Point mutations in a minibinder against a DUF1330 domain-containing protein

The binder covered one face of a helix in the target, a DUF1330 domain-containing protein, together with neighbouring strand and loop residues. This surface mixed nonpolar side chains with polar and charged ones, several of them basic. All structures were generated by modelling, and all effects on binding were predicted from them rather than measured.

Target sequence: MPKGYWVSVYRTISDPEKLAAYNKLARQAVQPWGGRTLVRGGRVVAHDAGIAERTVLVEFDSFEQAVAARESAAYQEALVALSDGVERDFRIVEGID

Starting 63-residue minibinder: GVFDANEEYAEEQLLAIAEVLGDEYGLSPRQRRAARRFVRRQSRIGDIAAEDLLIAVKWLAKQ

Predicted structure:
Amino acid sequence: MPKGYWVSVYRTISDPEKLAAYNKLARQAVQPWGGRTLVRGGRVVAHDAGIAERTVLVEFDSFEQAVAARESAAYQEALVALSDGVERDFRIVEGID
Amino acid sequence: GVFDANEEYAEEQLLAIAEVLGDEYGLSPRQRRAARRFVRRQSRIGDIAAEDLLIAVKWLAKQ
Repeated sequence: MPKGYWVSVYRTISDPEKLAAYNKLARQAVQPWGGRTLVRGGRVVAHDAGIAERTVLVEFDSFEQAVAARESAAYQEALVALSDGVERDFRIVEGID
Repeated sequence: GVFDANEEYAEEQLLAIAEVLGDEYGLSPRQRRAARRFVRRQSRIGDIAAEDLLIAVKWLAKQ
């Protein structure tokens, strides 16, 4: 079964307090869905239209679980905390198997 | 002493880490006060990852 992935590339962090609150809630929110953080703000080399900014990658056992985690009540609470604190490109994408 | 950015720390430990990061990023006294306020506010919610403090310090250094 192909994995599902959250891919989050940050563009701007305008409120680090909102981001910190979001991060705490989001870590808790993904656990019931089996989310495994593979990348969290490590070094980035960017080419072409790439952006050398904070990147987060979370792996799930399936695309459907990745979608369900995003739609969960717990994660929606985390998004309320995040509010307008960042600008980011957030994608849910199916891997290969 | 070195800290792990992915590890959560209690308020007292984060205040010590903020001092080290303030030295590393050259924070002014005003920026250091802001970093301490960040730690105190966020720690009321519970332990936070040192990465979140690092993000805040980098942000402050750009102000």

The starting binder engaged the target mainly through Phe38, Arg41, Gln42 and Ile45 of its second helix and Glu51, Asp52, Ile55, Ala56 and Trp59 of its third, joined by its loop residues Glu8 and Asp47. Each mutant was made from, and compared with, the best design up to that point, called the template.

The first mutant had methionine in place of Ala49 and was expected, if tested, to come out ahead of the starting design. Sitting in the loop between the binder's second and third helices, the alanine had only grazed target Arg27, whereas methionine lay against both Arg27 and Arg40. Its long, flexible side chain probably suited the hydrocarbon stems of these arginines. This mutant became the template.

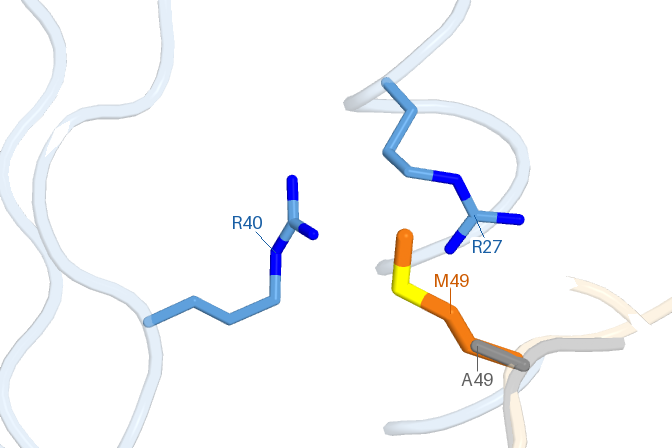
Methionine in place of Ala49, with the old side chain in gray, the new one in orange and target Arg27 and Arg40 in blue. Dashes in these pictures mark polar contacts in a single prediction; only those that persist from model to model count as bonds in the text.

With leucine in place of Arg41, in the second helix, the modelled mutant seemed a weaker binder than the template. Arginine had rested against target Glu17 and formed a salt bridge with it, while leucine hardly reached it. Loss of the charge pair was the likely cause, and Arg41 was kept.

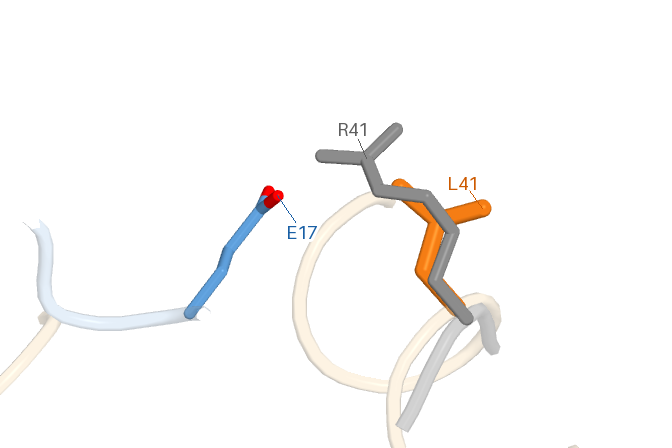
Leucine in place of Arg41, shown with target Glu17.

Leucine in place of Asp52, in the third helix, gave an interaction that lost predicted strength. Leucine still met target Ala20 and Asn23 but could not reproduce the aspartate's hydrogen bond to Asn23. Although binder Ala56 gained contact with target Pro16, the same helix lost packing against target Arg40 and Arg54 and a hydrogen bond to the backbone of target Ile13. The mutation was set aside.

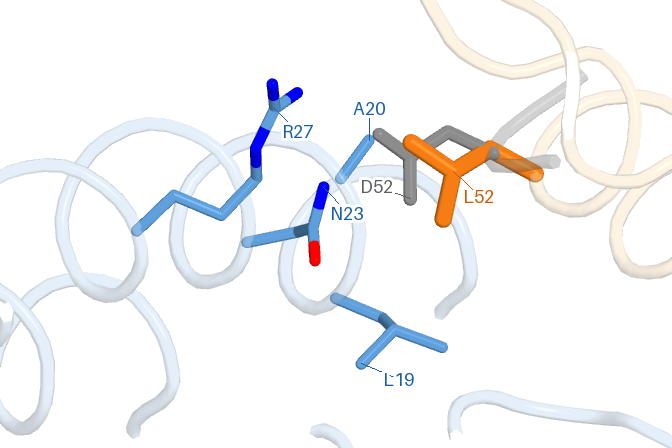
Leucine in place of Asp52, shown with target Leu19, Ala20, Asn23 and Arg27.

With tyrosine in place of Arg41, predicted binding went down sharply. The ring lay against target Glu17 but had no positive charge to pair with it, suggesting that contact alone was insufficient here. Binder Glu8 also lost its salt bridge to target Arg27, and binder Phe38 its contact with target Ala20. The template was unchanged.

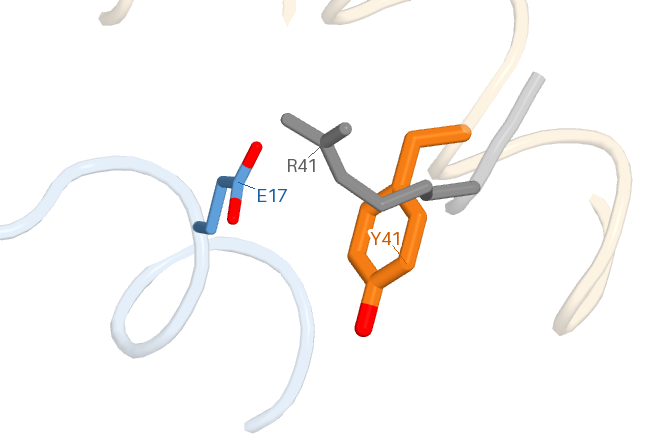
Tyrosine in place of Arg41, shown with target Glu17.

A mutant with isoleucine in place of Ala56, in the third helix, was expected to fall behind the template in a test. Alanine had just brushed target Pro16, whereas isoleucine pressed against both Pro16 and Glu17. Elsewhere, target Arg27 paired with binder Glu51 and Asp52 instead of Glu8, and binder Trp59 gained packing against target Ile13. However, binder Phe38 and Met49 lost their respective contacts with target Pro16 and Arg40. The added bulk may have unsettled the surrounding interface, and it was not retained.

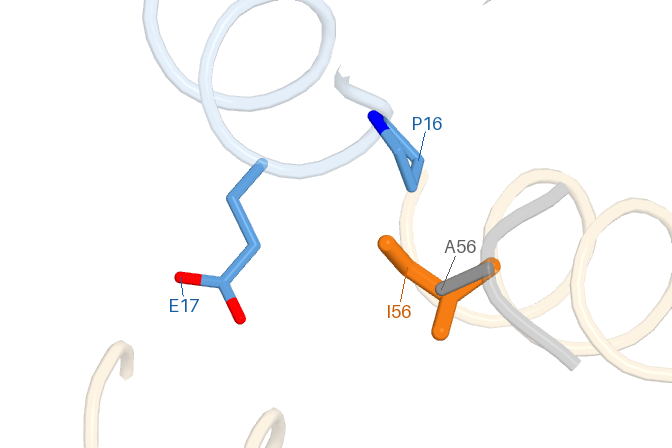
Isoleucine in place of Ala56, shown with target Pro16 and Glu17.

Modelled with lysine in place of Gln42, in the second helix, the binder appeared weaker. Glutamine had hydrogen-bonded to both the backbone and the side chain of target Glu17 and leaned on target Ala20. Despite its complementary charge, lysine only skimmed target Glu17, Ala20 and Ala21. Binder Glu8 and Met49 also parted from target Arg27 and Arg40, respectively. The amide's hydrogen bonds probably mattered more than an extra charge, and Gln42 stayed.

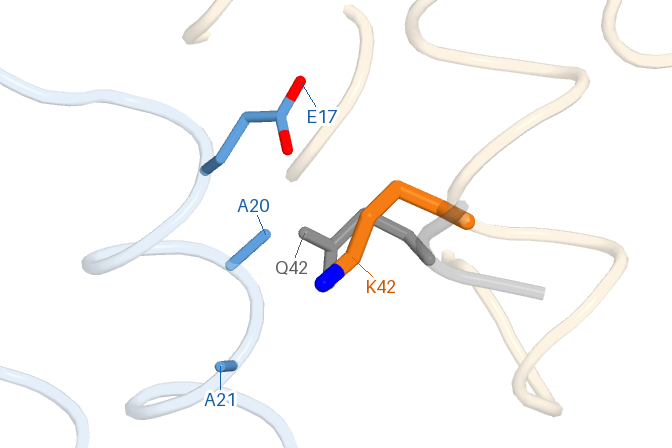
Lysine in place of Gln42, shown with target Glu17, Ala20 and Ala21.

With phenylalanine in place of Ile45, near the end of the second helix, the computed interaction gained a great deal of strength. Isoleucine had made only marginal contact with target Lys24, whereas the backbone of the phenylalanine formed a hydrogen bond to it. The ring may have helped position the helix end, although the contacts did not show how. This mutant, which also carried Met49, became the template.

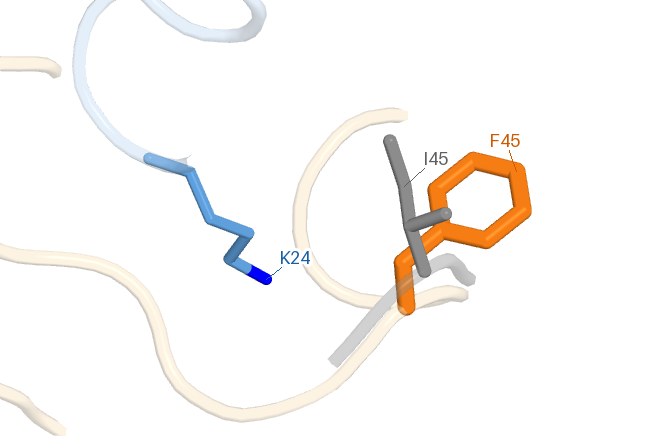
Phenylalanine in place of Ile45, shown with target Lys24.

With arginine in place of Lys62, predicted binding stayed about where it was. Neither side chain, at the far end of the third helix, made lasting contact with the target, so exchanging one positive residue for another presumably mattered little. The template kept Lys62.

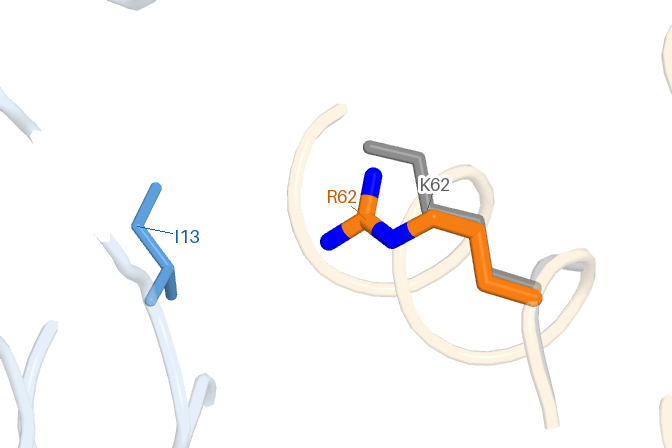
Arginine in place of Lys62, shown with target Ile13.

If tested, a mutant with tyrosine in place of Ile55 was expected to come out far behind the template. From the middle of the third helix, isoleucine had nestled against target Ile13, Leu19 and Arg54. The mutant could not be placed reliably on the target, so its contacts were uncertain. One possibility was that this largely nonpolar site could not accommodate a large ring with a polar tip. Ile55 was retained.

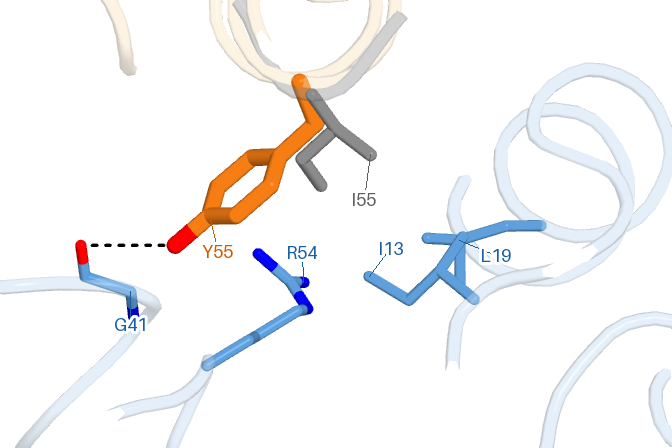
Tyrosine in place of Ile55, shown with target Ile13, Leu19, Gly41 and Arg54.

Valine in place of Ala56 made a seemingly weaker binder in the modelled complex. Like alanine, valine scarcely met target Pro16. Binder Trp59 gained packing against target Ile13, but binder Phe38 lost contact with target Pro16, and binder Gln42 lost a hydrogen bond to target Glu17 and its packing against Ala20. Both branched replacements thus cost Phe38 the same contact, suggesting that the small alanine, which was kept, better suited its neighbours.

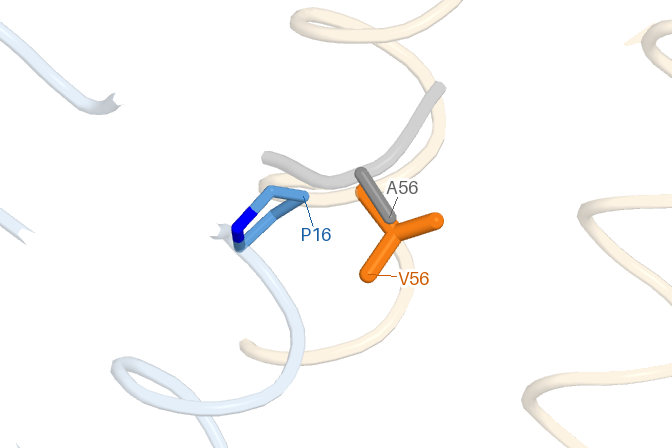
Valine in place of Ala56, shown with target Pro16.

With tyrosine in place of Asp52, the interaction lost much of its predicted strength. Like leucine, tyrosine lay against target Ala20 and Asn23 without the hydrogen bond to Asn23. That loss probably contributed, though the contacts did not explain why the penalty was so large. The mutation was not carried forward.

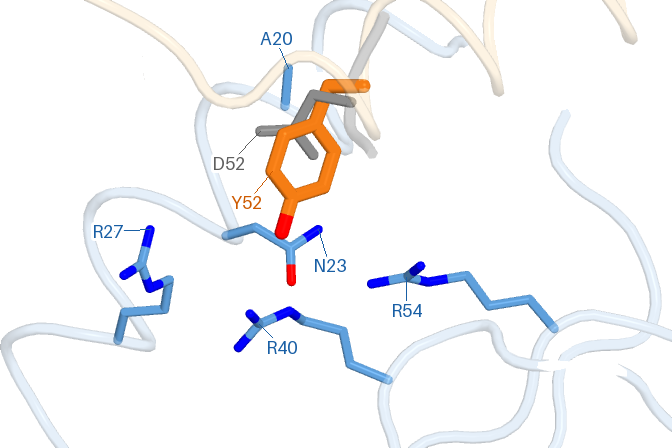
Tyrosine in place of Asp52, shown with target Ala20, Asn23, Arg27, Arg40 and Arg54.

When isoleucine stood in place of Glu51, early in the third helix, computed binding went down. Isoleucine preserved the packing against target Arg40 but not the salt bridge to target Arg54. An acidic side chain appeared to suit this pair of arginines better, and the template kept Glu51.

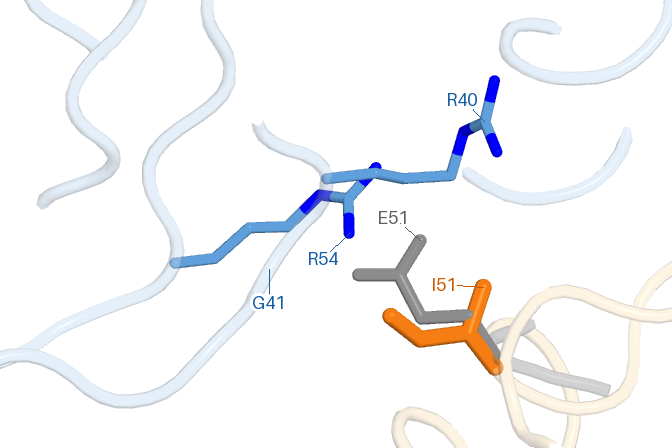
Isoleucine in place of Glu51, shown with target Arg40, Gly41 and Arg54.

Threonine in place of Glu51 was expected to leave the mutant behind the template if tested. The shorter, uncharged side chain made only glancing contact with target Arg40 and Arg54, although binder Gln42 gained a hydrogen bond to the backbone of target Glu17. Polarity alone seemed no substitute for glutamate's reach and charge, and the mutation was dropped.

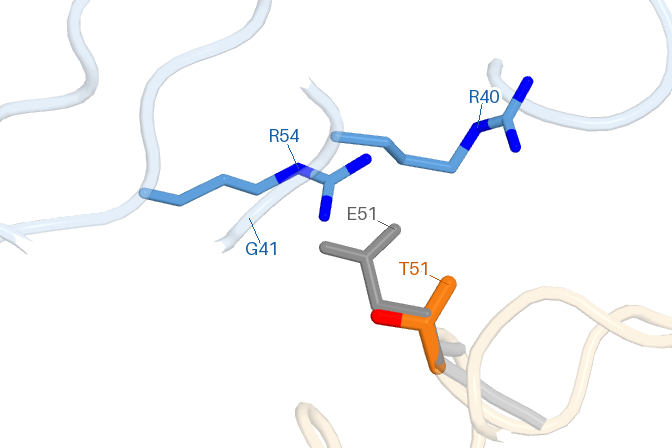
Threonine in place of Glu51, shown with target Arg40, Gly41 and Arg54.

The mutant with tryptophan in place of Asn6, in a loop near the binder's amino terminus, was modelled as a far weaker binder. Both side chains made minimal contact with target Arg40, and binder Gln42 merely shifted its hydrogen bond from the side chain of target Glu17 to its backbone. These contacts did not account for the result. Asn6 remained.

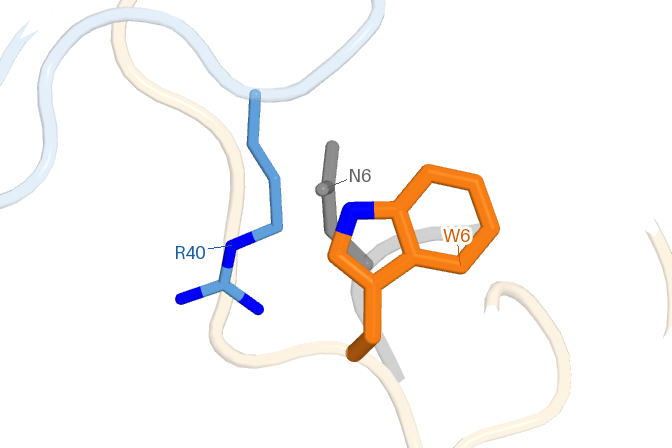
Tryptophan in place of Asn6, shown with target Arg40.

With phenylalanine in place of Arg41, the predicted interaction weakened greatly. The salt bridge to target Glu17 disappeared, and the ring found no stable partner on the target. Binder Gln42 again switched from the side chain to the backbone of that glutamate. As with leucine and tyrosine, the missing positive charge was a likely cause, and the template was left as it was.

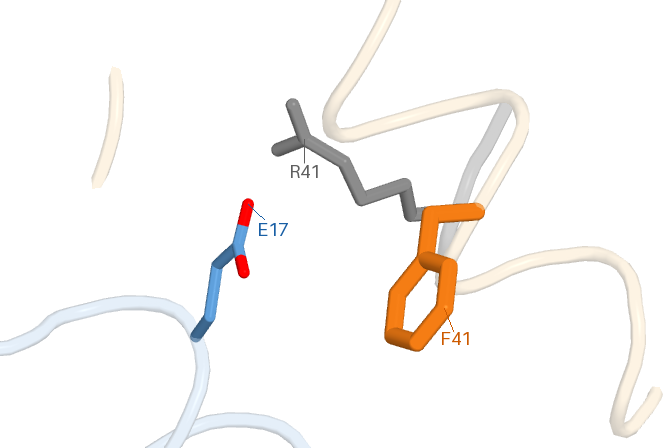
Phenylalanine in place of Arg41, shown with target Glu17.

With threonine in place of Asp52, predicted binding fell. Threonine maintained contact with target Ala20 but made no hydrogen bond to target Asn23, perhaps because its hydroxyl could not reach as far as the carboxylate. Asp52 was retained.

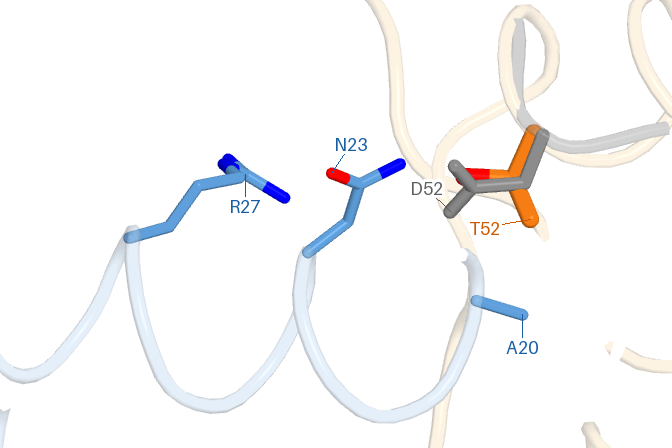
Threonine in place of Asp52, shown with target Ala20, Asn23 and Arg27.

The best design overall carried methionine in place of Ala49 and phenylalanine in place of Ile45. It was predicted to bind far better than the starting design, and its interface was modelled with confidence.

Final sequence: GVFDANEEYAEEQLLAIAEVLGDEYGLSPRQRRAARRFVRRQSRFGDIMAEDLLIAVKWLAKQ

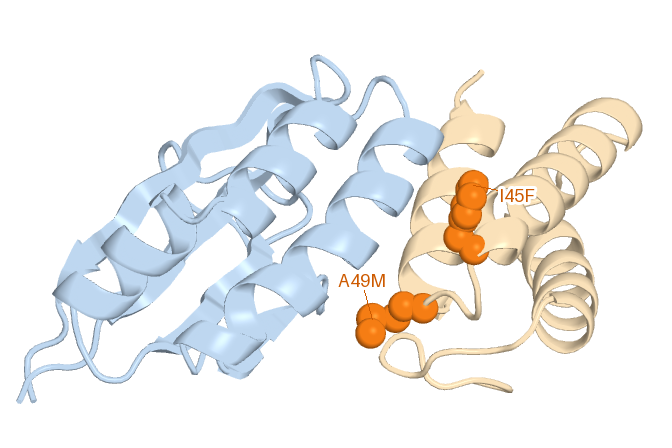
The whole final complex, with the target in pale blue, the binder in pale orange and the changed binder side chains, Phe45 and Met49, as orange spheres.

Taken together, the predictions favored nonpolar packing combined with specific polar partners. In the final model, binder Phe38 covered target Pro16, Glu17 and Ala20, binder Trp59 engaged target Pro16 and the Ile13 backbone, and the backbone of binder Asp47 bonded to target Lys24, although none of these binder positions was varied. Among those that were, the preferred nonpolar residues were isoleucine at 55 against target Ile13, Leu19 and Arg54, a flexible methionine at 49 against target Arg27 and Arg40, phenylalanine at 45 with its backbone bonded to target Lys24, and a small alanine at 56.

For the binder's polar contacts, the predictions favored positive Arg41 and the amide of Gln42 facing target Glu17, acidic Glu51 facing target Arg54, and Asp52 hydrogen-bonded to target Asn23. They weighed against giving up these salt bridges and hydrogen bonds, even where packing survived, and against branched side chains at binder position 56. The largest predicted losses came from the aromatic residues tried at binder positions 6, 41, 52 and 55.